# Side-chain swaps in an antibody Fv against a Streptomyces DUF3562 protein

The target was a DUF3562 domain-containing protein from Streptomyces.

Target sequence: MHGHKAPEETERDAVLTVAERLKAVYAGRCAPEEIDAAVATAYAALRDRPVRAFIPVLVERRVRRMLKGPAN

Starting Fv sequence: VH: QVQLVQSGAEVKKPGASVKVSCKASGYTFTGAYINWMRQAPGQGLEWMGWINANSGEPTYADKFQGRVTFTLDTSISTAYMELSRLRSDDTAVYYCARSEPDVDLLFAMLIWGQGTLVTVSS VL: DVVMTQSPLSLPVTLGQPASISCRSSQSLVDNFGDTFLHWYLQKPGQSPQLLIYEVSTRASGVPDRFSGSGSGTDFTLKISRVEAEDVGVYYCMQILSAPLTFGQGTKLEIK

In silico complex, binder last:
Amino acid sequence: MHGHKAPEETERDAVLTVAERLKAVYAGRCAPEEIDAAVATAYAALRDRPVRAFIPVLVERRVRRMLKGPAN
Amino acid sequence: QVQLVQSGAEVKKPGASVKVSCKASGYTFTGAYINWMRQAPGQGLEWMGWINANSGEPTYADKFQGRVTFTLDTSISTAYMELSRLRSDDTAVYYCARSEPDVDLLFAMLIWGQGTLVTVSS
Amino acid sequence: DVVMTQSPLSLPVTLGQPASISCRSSQSLVDNFGDTFLHWYLQKPGQSPQLLIYEVSTRASGVPDRFSGSGSGTDFTLKISRVEAEDVGVYYCMQILSAPLTFGQGTKLEIK
């Protein structure tokens, strides 16, 4: 068993994993820097969200919408 | 096939404790949240809390804080709910349910256990 | 805590007629990203609850299209266009925006 992480470090690592997966999914369509920026923006906007367990999923949902555009 | 199978009915006296098990089969246990609800006879559903099936970190509704404990045994894909200092108004069916961390399902509880009746009587 | 209020609590319906169930939350269930944290469950007699509609309006797999959900903010509605005998049970709305996660009181649908 690995050493324990602080809850905010575990959350941040999960969000970074989302970013890496999205870079793979959007390869050739979005620059990696665009993905990183979108993830950072979505994550910052969730800082006051009370149910922290949902954060990685909510970041991914938001970034997918940002990359599709406001109305599709 | 994905299932959550709960332990059998219990009869307890006031002041005792009860421990209900919830075993997952046909699905990866980790990566989800196991929710616990109860339903008193003829009453509605009440959320008691959940446990992160990966980390083992529980969250309890304030009403149950100090009386309920959620635990896991990941080696047998089983979650447990223990409720202590039982009262007659703890008589209810207790359910476990899995919250899916799927981007499309928005944490909906798609898979529910069959329920465990706990009767607390003198 | 977010309080979820359903009406009616008892809903007798004639077979083949429409039914409508209201669910109201004590605060908005919409976040800054436009996600709405509201699900509906059906508990048929003698059974565990089952997911019926998630995220306001999306039917779970296997749910007939006579079920529809709508609403926004604090006001939500579940509709059944033509009630069938298998629709009998207790309907619950549930919010998942904040802990504790909370259900409405339930609406018992019966055939009269």

All structures and binding effects described here came from computational prediction, and none was measured.

## Variant 1: H:Phe107→Trp

The first swap enlarged H:Phe107 in CDR-H3, whose ring rested against Phe54 and Val57 on a target helix. (H: and L: mark the antibody's heavy and light chains, target residues have no prefix, and each chain is numbered sequentially.)

By the score, this variant was far inferior to the starting design, which remained the parent, the design on which the next swap was made. The complex could not be modelled reliably, so there were no new contacts to interpret. The double ring may have been too large for the site.

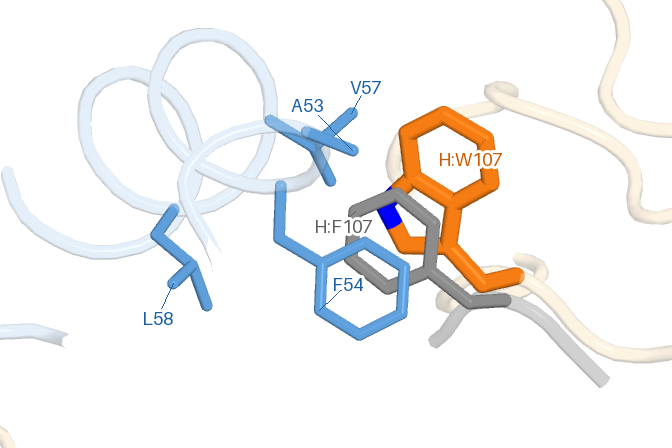
H:Phe107→Trp is shown with the old side chain in gray, the new one in orange, and target residues Ala53, Phe54, Val57 and Leu58 in blue. These views use one predicted model apiece and draw its polar contacts as dashes; the text follows the consensus of the predictions, so the two can differ.

## Variant 2: L:Leu97→Asn

L:Leu97 in CDR-L3 used only its backbone to hydrogen-bond with Arg49, in a target loop. With asparagine in its place, the variant was superior by the score and became the parent.

L:Asn97 kept the backbone bond and added a side-chain hydrogen bond to Arg49, while L:Phe37 gained contact with Phe54. An amide can accept a hydrogen bond from arginine, which probably made it more useful here than leucine's hydrocarbon.

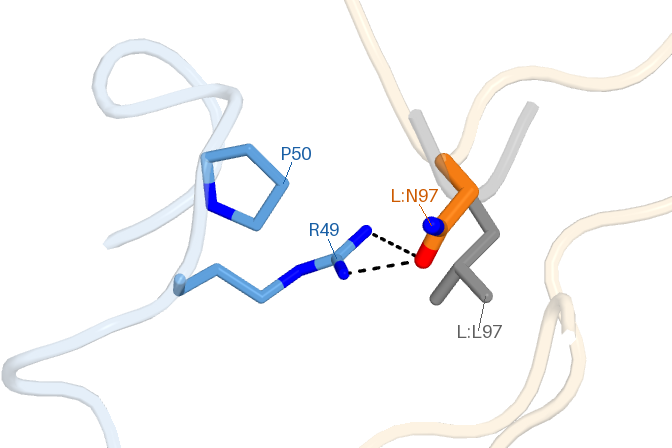
L:Leu97→Asn is shown beside target residues Arg49 and Pro50.

## Variant 3: H:Val103→Trp

In CDR-H3, H:Val103 lay against Glu60 and Arg61 and made a backbone hydrogen bond to the latter. The tryptophan variant proved inferior by the score and was set aside.

H:Trp103 preserved those interactions and also reached Arg64, and L:Glu55 gained a salt bridge to Arg65. The contacts did not explain the decline, a reminder that touching more of the target need not improve predicted binding.

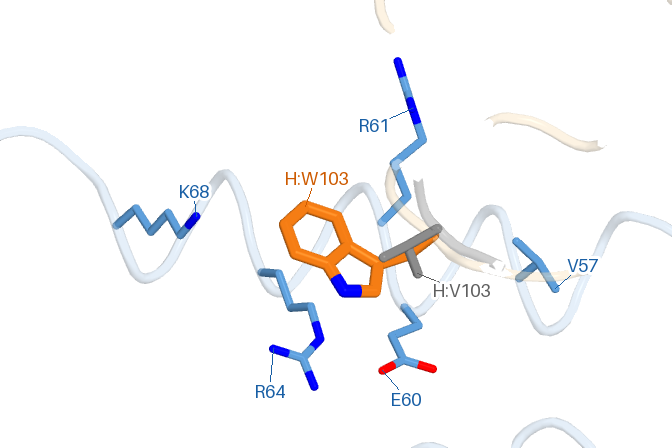
H:Val103→Trp appears with target residues Val57, Glu60, Arg61, Arg64 and Lys68.

## Variant 4: H:Phe107→Met and L:Phe37→Tyr

Two rings were swapped together: H:Phe107, which touched Phe54 and Val57, and L:Phe37 in CDR-L1, which touched Arg49, Phe54 and Leu58. The score placed the pair as far inferior to the parent.

H:Met107 held Phe54 but lost Val57, and L:Tyr37 held Arg49 and Leu58 but lost Phe54. Nearby, Phe54 left L:Ile96 and met H:Tyr33 and H:Ser99, and the backbone bond to Arg49 passed from L:Asn97 to L:Ile96. This suggested a poorer fit around Phe54, although this variant alone could not show which swap was responsible.

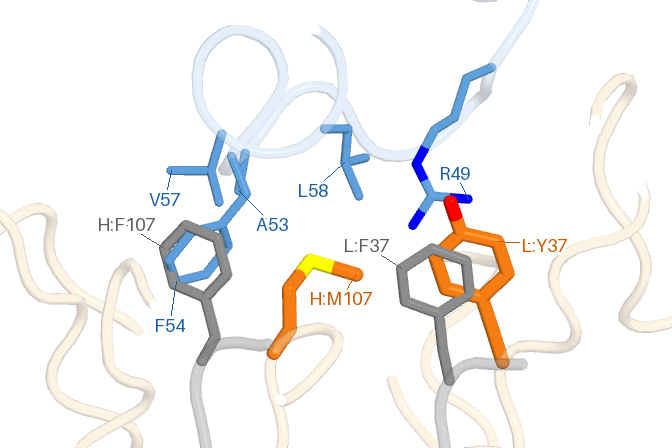
L:Phe37→Tyr and H:Phe107→Met are drawn with target residues Arg49, Ala53, Phe54, Val57 and Leu58.

## Variant 5: H:Phe107→Trp and L:Asp31→Trp

Tryptophan replaced both H:Phe107, the partner of Phe54 and Val57, and L:Asp31 in CDR-L1, which only grazed Leu46, Arg49 and Leu58. The result was far inferior by the score.

H:Trp107 still met Phe54 and Val57, and L:Trp31 pressed against the residues that aspartate had grazed. However, L:Phe33 lost Ala42 and L:Phe37 lost Phe54. The extra bulk may have displaced these rings. The outcome agreed with variant 1, but the separate effect of L:Trp31 remained unknown.

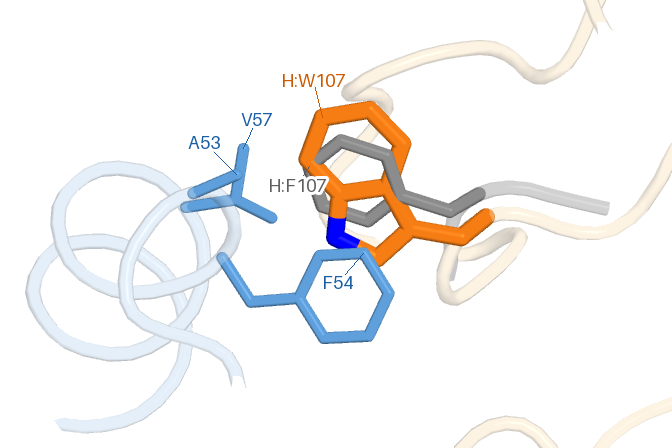
H:Phe107→Trp is shown near target residues Ala53, Phe54 and Val57.

## Variant 6: H:Phe107→Tyr

This swap added a hydroxyl to the H:Phe107 ring where it met Phe54 and Val57. The variant was about level with the parent by the score, so phenylalanine stayed.

H:Tyr107 retained both contacts and hydrogen-bonded to the backbone of Ala53. Elsewhere, L:Phe33 lost Ala42 and gained a backbone bond to Arg65. Keeping the six-membered ring probably preserved the fit, while the new bond to Ala53 may only have repaid the cost of taking the hydroxyl out of water.

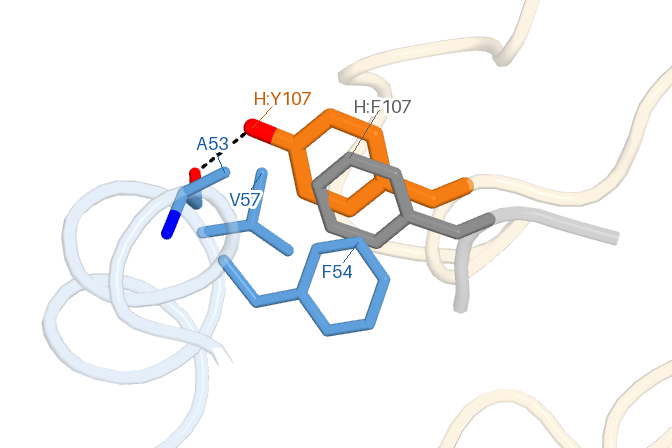
H:Phe107→Tyr appears alongside target residues Ala53, Phe54 and Val57.

## Variant 7: H:Phe107→Arg

Next, arginine took the place of H:Phe107 against Phe54 and Val57. By the score, it was far inferior to the parent.

The prediction gave no trustworthy arrangement of the complex. A likely difficulty was that these hydrophobic target side chains offered nothing to balance a buried positive charge.

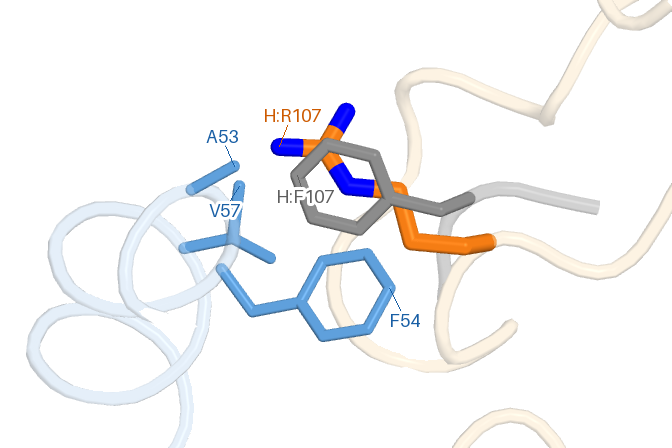
H:Phe107→Arg is drawn with target residues Ala53, Phe54 and Val57.

## Variant 8: L:Ala99→Leu

L:Ala99 in CDR-L3 made only glancing contact with Val51 in the target loop. Lengthening it to leucine gave a variant that was superior by the score, and the new parent carried both L:Asn97 and L:Leu99.

Leucine settled against Val51, probably closing a hydrophobic gap that a methyl group could not span. L:Asn97 lost its backbone bond to Arg49 but kept the bond made by its side chain.

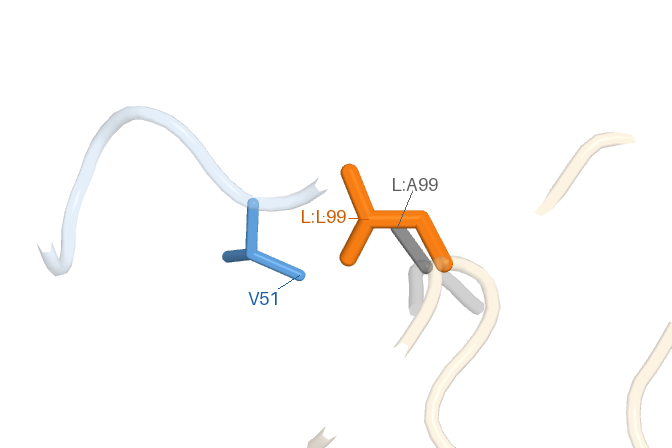
L:Ala99→Leu is shown next to target residue Val51.

## Variant 9: L:Thr58→Asn and L:Asn97→Tyr

L:Thr58 in CDR-L2 had no lasting contact with the target, whereas L:Asn97 hydrogen-bonded to Arg49. Swapping both left the score essentially unchanged, and neither swap was carried forward from this variant.

L:Asn58 did not engage the target either. L:Tyr97 bonded to Arg49 through its backbone and lay against Arg49 and Pro50, and L:Ser98 also reached Pro50. Ring packing may have compensated for the lost amide bond, though the two swaps were not separated.

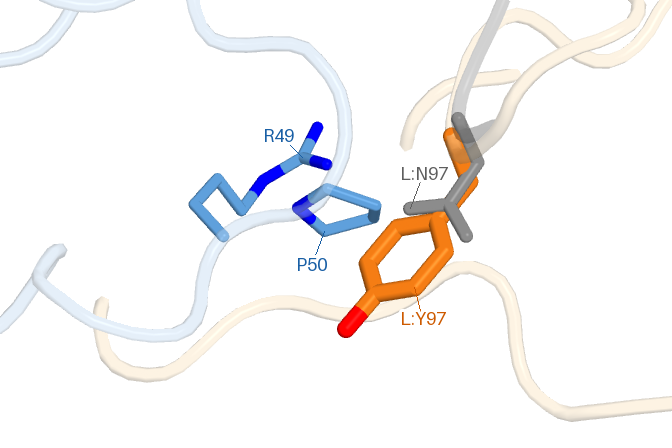
L:Asn97→Tyr appears with target residues Arg49 and Pro50.

## Variant 10: L:Phe33→Trp

L:Phe33 in CDR-L1 nestled among the helical residues Ala42, Ala45, Leu46 and Arg62. Tryptophan here was comparable by the score, and the parent was retained.

L:Trp33 kept Arg62, gave up the other partners, and gained contact with Met66 and a backbone bond to Arg65. The larger ring seemed to exchange one patch for another of similar value.

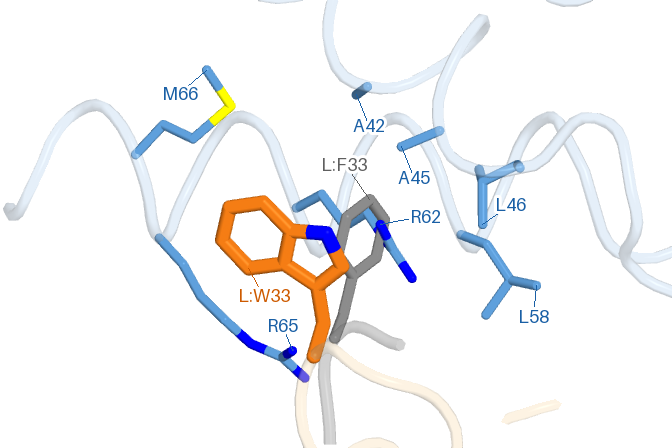
L:Phe33→Trp is shown among target residues Ala42, Ala45, Leu46, Leu58, Arg62, Arg65 and Met66.

## Variant 11: L:Asn97→Leu

This swap returned L:Asn97, the hydrogen-bond partner of Arg49, to the starting leucine. It was inferior by the score, so asparagine stayed.

Leucine merely brushed Arg49, Pro50 and Val51, and a new salt bridge from L:Asp31 to Arg49 apparently did not make up the difference. Together with variants 2 and 9, this suggested that the side chain here needed to engage the loop, through either a hydrogen bond or close packing.

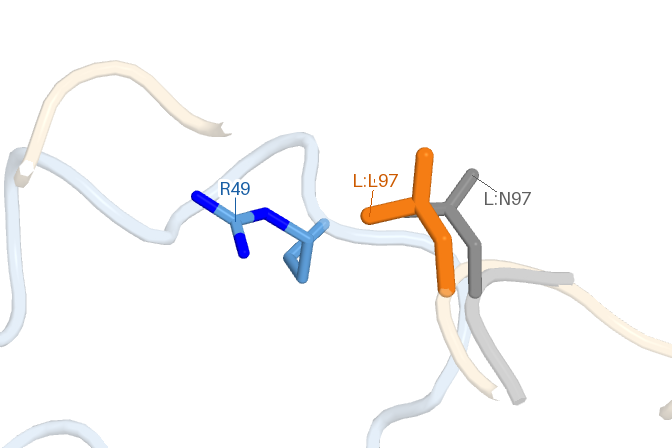
L:Asn97→Leu is drawn beside target residue Arg49.

## Variant 12: L:Val30→Glu

A negative charge was introduced at L:Val30, a CDR-L1 residue just within reach of Arg49. The score showed no clear difference from the parent, and the swap was not kept.

L:Glu30 formed no stable target contact, although L:Phe33 gained a backbone bond to Arg65. The glutamate probably stayed in solvent, since being near an arginine does not guarantee a salt bridge.

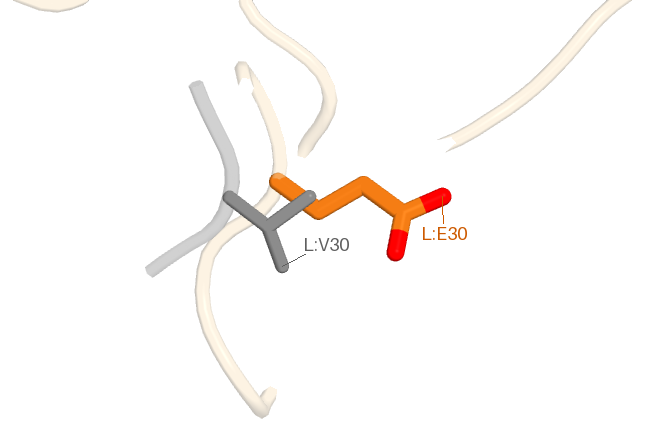
L:Val30→Glu is shown with no target residue close enough to be drawn.

## Variant 13: L:Phe37→Tyr

In this parent, L:Phe37 leaned on Arg49 and Leu58. Swapped alone, tyrosine was roughly equivalent by the score and was not adopted.

L:Tyr37 touched the same residues, so the hydroxyl appeared to be tolerated without adding much. Although the parent had changed in between, this pointed to H:Met107 as the likelier cause of the large decline in variant 4.

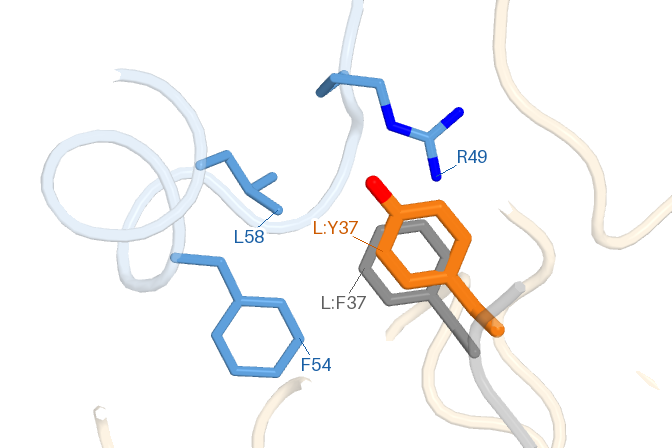
L:Phe37→Tyr appears with target residues Arg49, Phe54 and Leu58.

## Variant 14: H:Phe107→Ile

Branched, aliphatic isoleucine replaced the flat ring of H:Phe107 against Phe54 and Val57. This variant came out far inferior by the score.

Like methionine, H:Ile107 touched Phe54 but not Val57. Phe54 again traded L:Ile96 for H:Tyr33 and H:Ser99, while Arg49 gained a bond to the L:Ile96 backbone and lost contact with L:Asp31. Hydrophobicity alone seemed insufficient at this site, which probably needed a ring shaped to span both target residues.

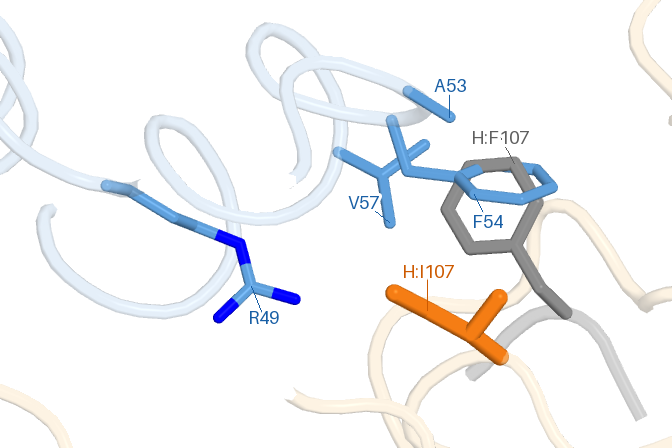
H:Phe107→Ile is shown with target residues Arg49, Ala53, Phe54 and Val57.

## Variant 15: L:Thr58→Asn and L:Leu101→Phe

Neither L:Thr58 in CDR-L2 nor L:Leu101 in CDR-L3 touched the target consistently. The double swap was superior by the score, and both changes passed into the parent.

L:Phe101 reached Val51 and Phe54, L:Asp35 gained contact with Leu58, and L:Asn58 still had no regular partner on the target. Fuller coverage of the hydrophobic patch by the new ring was a plausible explanation, but neither swap was tested alone.

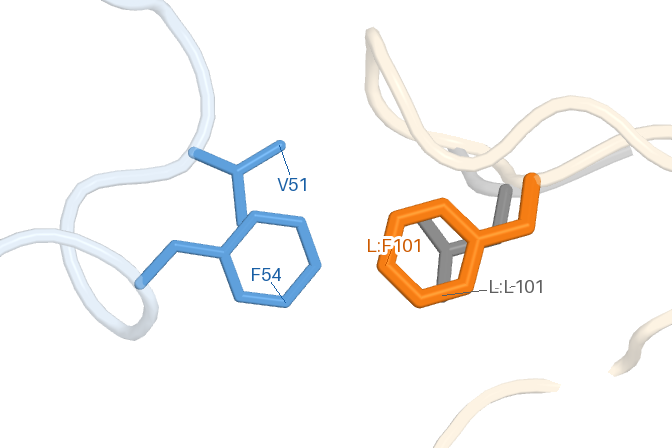
L:Leu101→Phe is drawn next to target residues Val51 and Phe54.

## Variant 16: L:Phe33→Thr and L:Phe101→Val

Small branched side chains replaced L:Phe33, which touched Ala42, Ala45, Leu46 and Arg62, and L:Phe101, which touched Val51 and Phe54. Against the parent, the variant was far inferior by the score and was dropped.

L:Thr33 kept Leu46 and Arg62 and made a backbone bond to Arg65, but lost both alanines. L:Val101 lost its hold on the target. Arg49 gained a salt bridge with L:Asp31 and contact with L:Phe37, and bonded to the backbone of L:Asn97 instead of its side chain. Reduced hydrophobic packing probably caused the decline, though each swap's share was unknown.

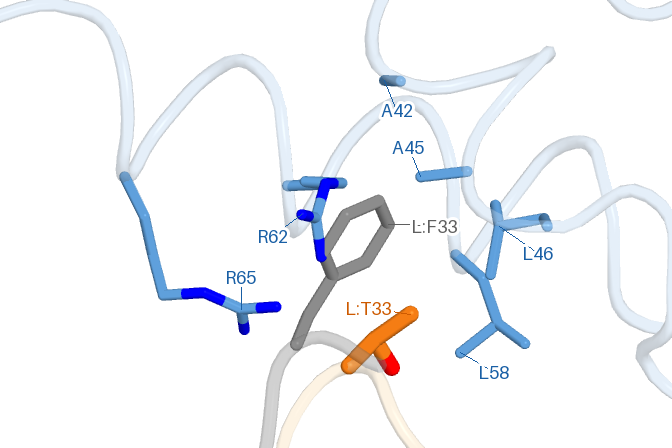
L:Phe33→Thr appears among target residues Ala42, Ala45, Leu46, Leu58, Arg62 and Arg65.

## The design carrying L:Thr58→Asn, L:Leu97→Asn, L:Ala99→Leu and L:Leu101→Phe

Variant 15 was the best of the series. It was far superior to the starting design by the score, and its interface was predicted with confidence. All four retained swaps lay in the light chain, three of them in CDR-L3.

Final Fv sequence: VH: QVQLVQSGAEVKKPGASVKVSCKASGYTFTGAYINWMRQAPGQGLEWMGWINANSGEPTYADKFQGRVTFTLDTSISTAYMELSRLRSDDTAVYYCARSEPDVDLLFAMLIWGQGTLVTVSS VL: DVVMTQSPLSLPVTLGQPASISCRSSQSLVDNFGDTFLHWYLQKPGQSPQLLIYEVSNRASGVPDRFSGSGSGTDFTLKISRVEAEDVGVYYCMQINSLPFTFGQGTKLEIK

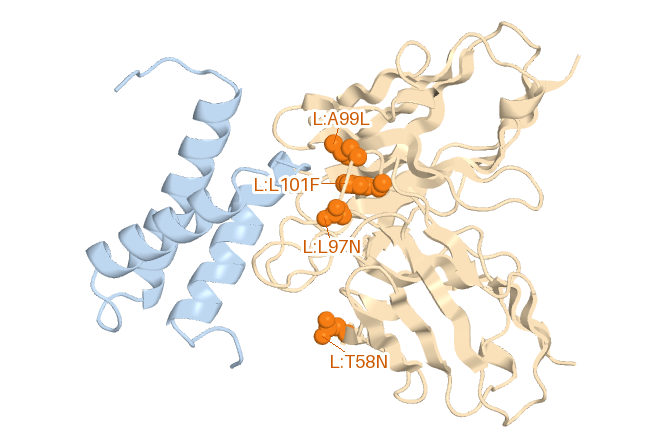
The whole final complex is shown with the target in pale blue, the binder in pale orange, and the side chains that differ from the start as orange spheres.

## What this target wants from a binder

The predictions favored aromatic cover over the target's hydrophobic patch of Val51, Ala53, Phe54 and Val57. H:107 was the most demanding position tested, needing a six-membered ring, phenylalanine or tyrosine, across Phe54 and Val57. H:Trp50, L:Phe37, L:Ile96 and L:Phe101 also surrounded Phe54, and H:Tyr33 covered Ala53.

Along the loop from Arg49 to Val51, they favored CDR-L3 side chains able to reach the target. Asparagine at L:97 supplied a hydrogen bond, and tyrosine appeared to be a workable alternative. Leucine was preferred to alanine at L:99, although its contact with Val51 was not evident in the final model, where L:Phe101 touched that residue.

On the helices, the favored design placed a large ring at L:33, where phenylalanine and tryptophan fared alike. Acidic side chains met the arginines, with L:Asp35 bridging to Arg61 and Arg65 and L:Glu55 to Arg61, though neither was varied. H:Val103 and H:Leu106 also lay against Arg61.

For predicted binding, the choices to avoid were tryptophan, arginine, isoleucine and probably methionine at H:107, tryptophan at H:103, leucine at L:97, and shrinking L:33 and L:101 together. The predictions favored side chains matched to the local shape and chemistry over those that simply added bulk or contacts.